# Substitutions in an antibody Fv against a ferredoxin domain protein

The target is a (2Fe-2S) ferredoxin domain-containing protein from Salisediminibacterium.

Target sequence: MSSRNIEQLNHHLLVCQGKNCRKAGAKSLYKALNKELDSRGLKKQVQTTKTKCLEQCKDKCVVIDYPEGTWYRKRSADDTEEMIDAILEKHPPEDPSLVSHVLNDDGFKKKKKKR

Starting Fv, with the heavy chain (HC) and light chain (LC) each numbered sequentially: VH: QVQLKQSGAELVRPGASVKLSCKASGYTFTDADMNWLKKRPGQGLEWIARIEPDDDQIYYNENFKDKATLTAEKSSSNVYMQLSSLTSEDSAVYFCARTYFDEDSDDDDALDVWGTGTTVTVSS VL: DIVMTQSQKFMSTSGGDRVSITCKTSQNKVFDIAWFQQKPGQSPKLLIYSNSKRHTGVSDRFTGSGSGTEFIFTISYAQSEDLADYFCHQNIYRPQTFGAGTKLELK

The two are predicted to dock like this:
């Protein structure tokens, strides 16, 4: 297994694999994310990492995109293509049903509904 | 000895509603999700919805969100599905089936145990 | 919706032969499927999950394989108790979807 070239890495996705998330589909979500990244040729630029419980059970399943600091909520395998598109555009979705928090200069802030 | 016992056959009129039950036994009710599925002759199964008994979260097939309503009763280990505004297209065999969750594995969760089916006949 | 297509609605066996049933998916996004057996008047029985893993108690005569958009269920030597309807299933993308089935009949 060769080492990852960190200098090529643009995004690091943390995918919650806590028990509640896995029951809600996080096993399939992780696999679907990796399959889509592979099909787009993005495996060197985007790393996925399984985490234990992120203590956000109301938002199952959670995916966090760094360095942007975007906390995607209620994600499933169905959301893979749209979520990767949003990640690559570096503009988190405005809809709070899709994103719970975003990192800015003041820390992690709740995403507010957009009119 | 995991078993899913479904309520008996229903003969109903168009426009009525019916409530089907699925009683689980042989496992901890809140450890697995329950699905409802529709089977018509000559057609494949259609997934209607899934309920998580632990927190009552429900995921509906969009085609059934105005037709079916799922509920669970933890105290009796029952899952219910109400079908409303019945038409002849609702005549089918309805199955409940549990999604087995293996917490020690990354393998897919599977519909490992099915109920015996409930036949609903909608007649004019 | 992911469409699961079983192009053969019926298959025949004389007994003892090898039977292969194909399931094609509408998109190359389905990486794991399950296979079920259903006999007349009975509920479905899970045989294979995660493409190739046999459910507990399932005979090693039943195997699953395939990738991409084509998945194959094989009975290594068909017996009279194998006369049934067989269908594929995906539970990765909502809604979950099923093939219409392939009925294995006596020739």
């Amino acid at each position: 297994m060769s080492s990852r070239n960190i200098e090529q890495l643009n995004h690091h996705l943390l995918v919650c694999q806590g028990k509640n998330c896995r029951k809600a589909g996080a096993k399939s979500l992780y696999k679907a994310l990796n399959k889509e990244l592979d099909s787009r040729g993005l495996k060197k630029q985007v790393q996925t990492t399984k985490t234990k419980c992120l203590e956000q059970c109301k938002d199952k399943c959670v995916v966090i995109d760094y360095p942007e600091g975007t906390w995607y909520r209620k994600r499933s395998a169905d959301d893979t293509e749209e979520m990767i598109d949003a990640i690559l555009e570096k503009h988190p979705p405005e809809d709070p049903s899709l994103v719970s928090h975003v990192l800015n200069d003041d820390g992690f802030k709740k995403k507010k509904k957009k009119r | 000895q995991v078993q899913l016992k479904q309520s008996g056959a229903e003969l109903v009129r168009p426009g009525a509603s019916v409530k089907l039950s699925c009683k689980a036994s042989g496992y901890t009710f809140t450890d697995a999700d329950m699905n409802w599925l529709k089977k018509r002759p000559g057609q494949g199964l259609e997934w209607i919805a899934r309920i998580e008994p632990d927190d009552d979260q429900i995921y509906y097939n969009e085609n059934f969100k105005d037709k079916a309503t799922l509920t669970a009763e933890k105290s009796s280990s029952n899952v219910y599905m109400q079908l409303s505004s019945l038409t002849s297209e609702d005549s089918a065999v309805y199955f409940c089936a549990r999604t087995y969750f293996d917490e020690d594995s990354d393998d897919d969760d599977a519909l490992d145990v099915w109920g015996t089916g409930t036949t609903v006949t909608v007649s004019s | 919706d992911i469409v699961m297509t079983q192009s053969q609605k019926f298959m025949s066996t004389s007994g003892g032969d090898r039977v292969s049933i194909t399931c094609k998916t509408s998109q190359n996004k389905v990486f794991d499927i399950a296979w079920f057996q259903q006999k007349p008047g009975q509920s479905p029985k899970l045989l294979i999950y995660s493409n190739s893993k046999r459910h507990t108690g399932v005979s090693d005569r039943f195997t699953g394989s395939g990738s991409g958009t084509e998945f194959i269920f094989t009975i290594s030597y068909a017996q009279s108790e194998d006369l049934a309807d067989y269908f594929c299933h995906q539970n990765i993308y909502r809604p979950q979807t099923f093939g219409a089935g392939t009925k294995l009949e006596l020739k």

Binding was never measured, and all structures and outcomes here are computed predictions.

## Variant 1: LC Phe31Asp

Is LC Phe31Asp bad news for binding?

Result: Yes, predicted binding is far weaker, and the parent sequence stays. In CDR-L1, Phe31 rests against a helical patch formed by target Lys31, Ala32 and Lys35. With aspartate, the complex cannot be modelled with confidence. Despite their charge, these lysines seem to favor a ring that covers their hydrocarbon stems over a small acid.

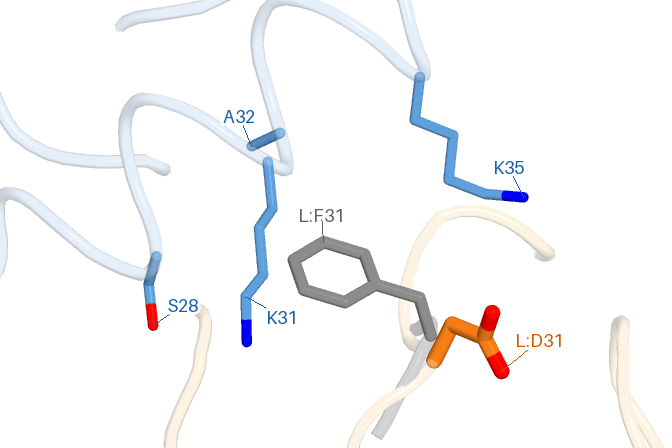
LC Phe31Asp, laid onto the parent's pose near target Lys31, Ala32 and Lys35, with the old side chain gray, the new one orange and target residues blue. In every panel, a dashed line is a polar contact in that particular model; some don't hold up in repeat predictions, and the text doesn't count them.

## Variant 2: HC Phe101Trp

True or false: HC Phe101Trp would cost the Fv some binding.

Result: True, binding is predicted to fall, so the substitution is dropped. Phe101 in CDR-H3 nestles among target Lys19, Arg22, Lys23 and Lys27. Tryptophan no longer lies against Lys27, and LC Arg94 loses its hydrogen bond to target Ser76 and its salt bridge to target Asp78. The larger ring may nudge the whole Fv out of position.

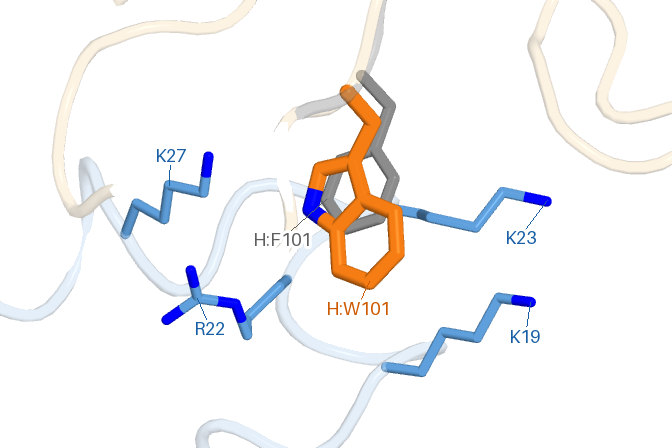
HC Phe101Trp among target Lys19, Arg22, Lys23 and Lys27.

## Variant 3: HC Asp107Gln

What happens to binding in the HC Asp107Gln variant?

Result: It is predicted to go down, and the parent is kept. The backbone of Asp107, in CDR-H3, hydrogen-bonds to target Lys27, which glutamine only grazes. HC Phe101 also slips off target Lys19, and LC Arg94 loses the same bonds as in the previous variant. Since the bond lost at 107 involves the main chain, aspartate may help by shaping the loop.

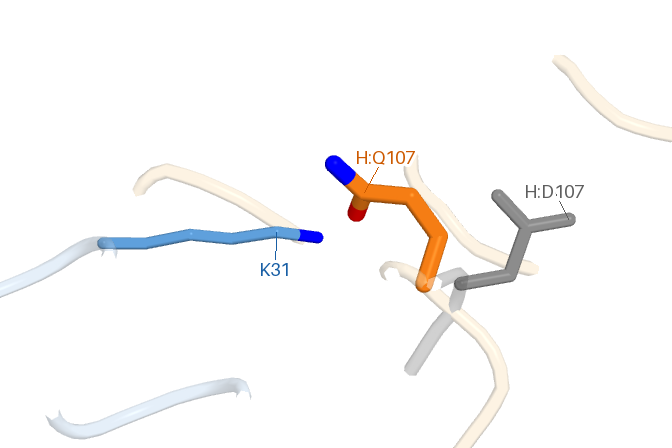
HC Asp107Gln near target Lys31.

## Variant 4: HC Asp108Val

Characterise the binding outcome of HC Asp108Val.

Result: Predicted binding improves, and this variant becomes the parent sequence. Asp108 in CDR-H3 forms a salt bridge with target Lys31, whereas valine only brushes that lysine and target Ser28. LC Asp32 loses its bridge to the same lysine. These losses do not explain the gain, though removing an acid from a run of aspartates might ease repulsion within the loop.

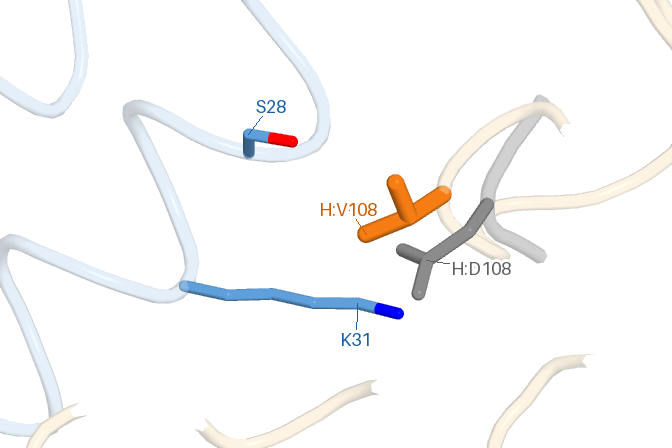
HC Asp108Val beside target Ser28 and Lys31.

## Variant 5: LC Phe31Ile

Is the LC Phe31Ile variant worse at binding than the parent sequence?

Result: Yes, it is predicted to be worse and is set aside. Isoleucine keeps phenylalanine's contacts with target Lys31 and Lys35 but misses Ala32. New contacts do not compensate: HC Val108 settles against target Lys31, LC Asp32 regains its bridge there, and LC Asn28 hydrogen-bonds to target Lys35. Together with the aspartate result, this suggests that a greasy side chain helps and a broad, flat ring fits better still.

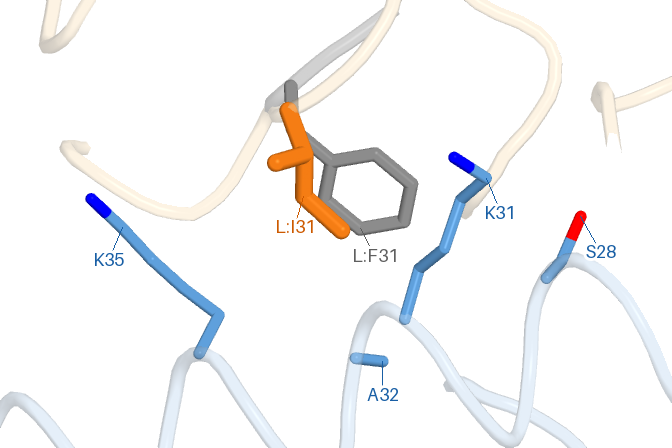
LC Phe31Ile beside target Ser28, Lys31, Ala32 and Lys35.

## Variant 6: HC Asp55Leu

What would you expect HC Asp55Leu to do to binding strength, if anything?

Result: Probably nothing, according to the prediction, so the parent stays. Asp55 in CDR-H2 pairs with Lys60 in a target loop, and leucine replaces that salt bridge with nonpolar contact. The trade may be even because HC Glu52 still supplies the lysine with an acidic partner.

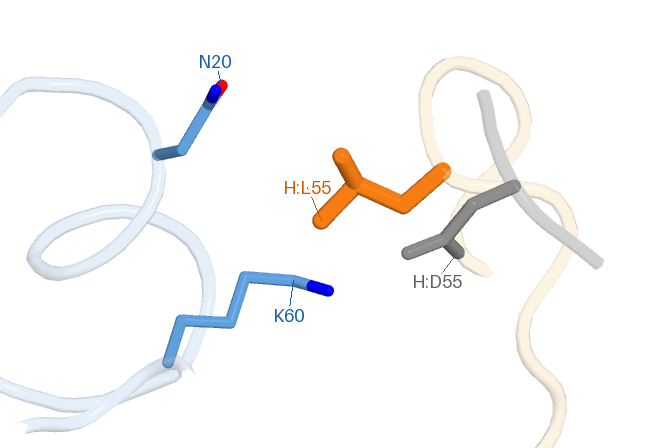
HC Asp55Leu near target Asn20 and Lys60.

## Variant 7: LC Arg94Leu

Does LC Arg94Leu spell bad news for binding?

Result: Yes, predicted binding weakens, and arginine is retained. Arg94 in CDR-L3 holds target Asp78 through both a backbone hydrogen bond and a salt bridge. Leucine preserves only the backbone bond. LC Asn28 gains a hydrogen bond to target Lys35 and LC Asp32 a bridge to target Lys31, but the lost charge pair appears to matter more.

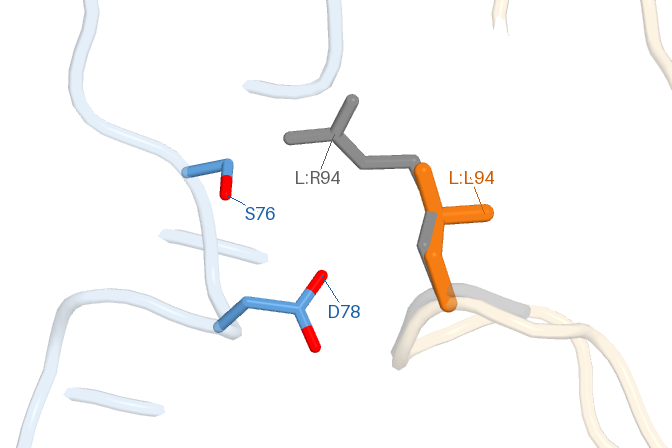
LC Arg94Leu near target Ser76 and Asp78.

## Variant 8: HC Asp31Asn

True or false: HC Asp31Asn would sacrifice some binding.

Result: False; predicted binding is retained at about the same level, and the parent carries on unchanged. Both aspartate and asparagine at this CDR-H1 position merely skim target Lys23. With so little contact in this parent, the charge seems to contribute little.

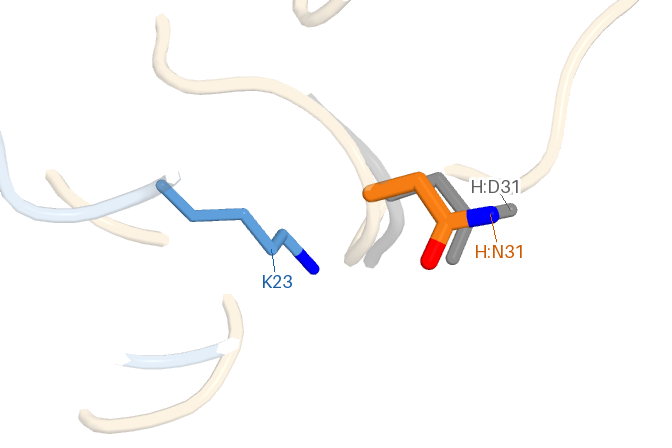
HC Asp31Asn near target Lys23.

## Variant 9: HC Asp102Pro

What happens to binding with HC Asp102Pro?

Result: It likely goes down, by the prediction, so proline is not kept. The backbone hydrogen bond from Asp102 in CDR-H3 to target Lys27 fades to a faint contact. Its neighbours also let go of target Lys19, with HC Phe101 losing its packing and HC Glu103 its salt bridge. Proline restricts the main chain and lacks an amide hydrogen, so it plausibly distorts this stretch.

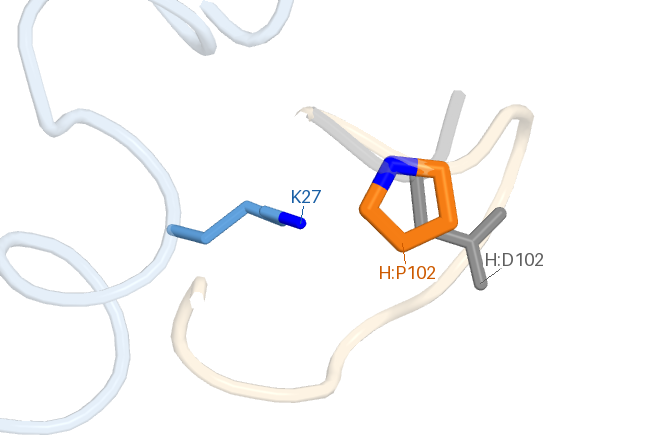
HC Asp102Pro beside target Lys27.

## Variant 10: HC Phe101Trp

How would you characterise the outcome of HC Phe101Trp now that the parent carries HC Val108?

Result: Predicted binding is impaired, and phenylalanine stays. Tryptophan lies against target Lys19 and Lys23 but gives up Arg22 and Lys27. Losing Lys27 in both backgrounds suggests that the double ring fits this site poorly.

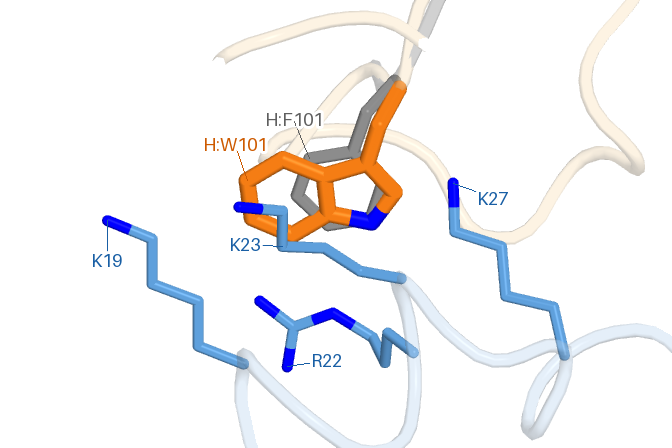
HC Phe101Trp with target Lys19, Arg22, Lys23 and Lys27.

## Variant 11: HC Asp107Lys

Does the HC Asp107Lys variant bind worse than the parent sequence?

Result: Yes, it is modelled as worse and goes no further. Lysine loses the backbone bond to target Lys27 and finds no stable partner. Along CDR-H3, Phe101 and Asp102 also release target Lys27, and Glu103 loses its backbone bond to target Arg22, although LC Asn28 gains a hydrogen bond to target Lys35. Repulsion from this basic surface may contribute, but neutral glutamine also fares worse, pointing to a role for the short, acidic side chain itself.

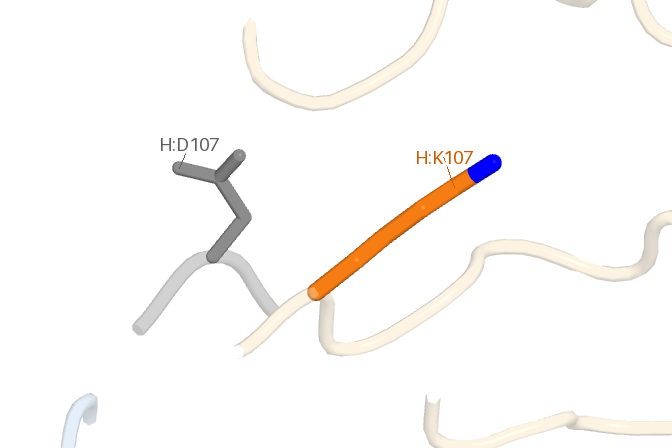
HC Asp107Lys, with the parent laid onto the new pose and no target residue close enough to draw.

## Variant 12: HC Asp33Asn

What effect, if any, would you expect from HC Asp33Asn?

Result: It is predicted to strengthen binding, and this variant becomes the parent sequence. Asp33 in CDR-H1 hardly reaches target Lys23, whereas asparagine hydrogen-bonds to that residue's backbone. An amide can donate a hydrogen bond to a carbonyl, which a charged aspartate cannot, and this may explain the gain. HC Asp31 also picks up a salt bridge to the same lysine.

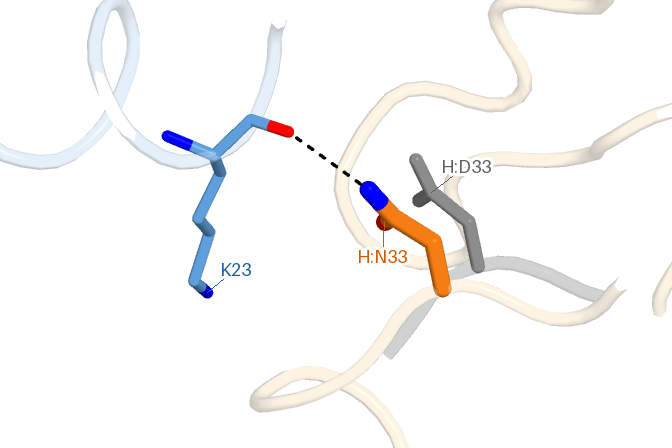
HC Asp33Asn beside target Lys23.

## Variant 13: HC Phe101Tyr

Is HC Phe101Tyr bad news for the Fv's binding?

Result: No, it is predicted to be neither good nor bad, and the parent is kept. Tyrosine maintains phenylalanine's contacts with target Lys19, Arg22, Lys23 and Lys27. Target Arg22 gains a bond to the HC Ser105 backbone and a salt bridge with HC Asp106, without clear benefit. The site seems to accept a six-membered ring with or without a hydroxyl.

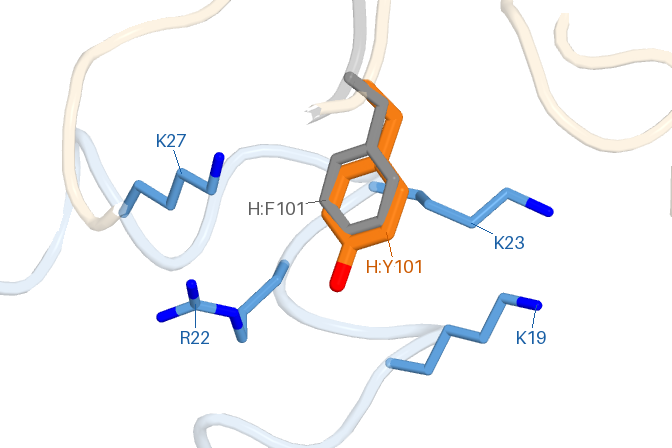
HC Phe101Tyr among target Lys19, Arg22, Lys23 and Lys27.

## Variant 14: LC Tyr93Leu

True or false: LC Tyr93Leu would cost the Fv some binding.

Result: True, the predicted loss is large, and tyrosine stays. At this CDR-L3 position, both side chains lie against target Ala77 and Asp78. Elsewhere, HC Phe101 loses target Lys27, while LC Asn28 gains a hydrogen bond to target Lys35. These shifts hardly explain so large a drop, though tyrosine's ring may help seat the Fv.

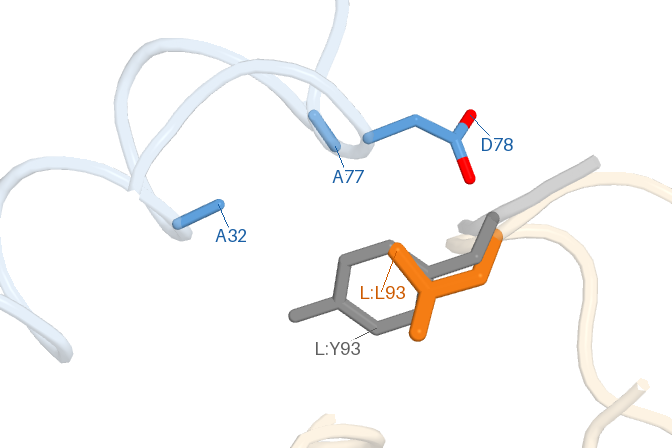
LC Tyr93Leu near target Ala32, Ala77 and Asp78.

## The final design: HC Asp33Asn/Asp108Val

The best design is variant 12, which is predicted to bind far better than the starting Fv and has a confidently modelled interface.

Final sequence: VH: QVQLKQSGAELVRPGASVKLSCKASGYTFTDANMNWLKKRPGQGLEWIARIEPDDDQIYYNENFKDKATLTAEKSSSNVYMQLSSLTSEDSAVYFCARTYFDEDSDDVDALDVWGTGTTVTVSS VL: DIVMTQSQKFMSTSGGDRVSITCKTSQNKVFDIAWFQQKPGQSPKLLIYSNSKRHTGVSDRFTGSGSGTEFIFTISYAQSEDLADYFCHQNIYRPQTFGAGTKLELK

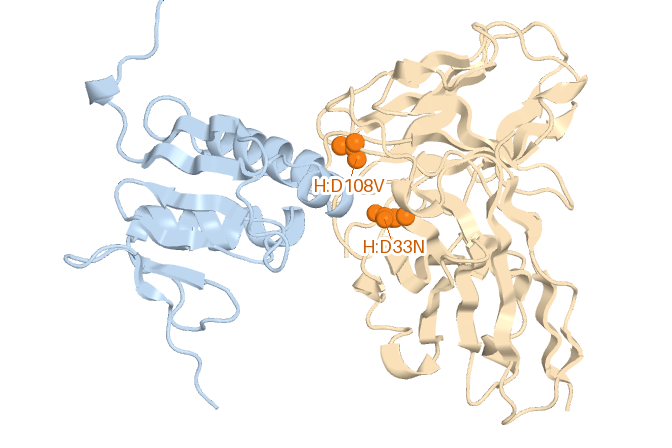
The final complex, with the target pale blue, the Fv pale orange and the substituted side chains as orange spheres.

## What this target wants from a binder

The predictions favor aromatic rings against the target's lysine-rich helical surface: phenylalanine or tyrosine at HC 101, among target Lys19, Arg22, Lys23 and Lys27, and phenylalanine at LC 31, over target Lys31, Ala32 and Lys35. Near target Ala77 and Asp78, they favor tyrosine at LC 93 and arginine at LC 94.

They also favor aspartate at HC 102 and 107, where the backbone grips target Lys27. Yet an acid is not always preferred on this basic surface. Asparagine does better at HC 33, bonding to the backbone of target Lys23, and valine does better at HC 108. HC 55 tolerates leucine, and HC 31 tolerates asparagine, at least before the change at HC 33.

The predictions argue most strongly against aspartate at LC 31 and leucine at LC 93. They also advise avoiding isoleucine at LC 31, leucine at LC 94, tryptophan at HC 101, proline at HC 102, and glutamine or lysine at HC 107.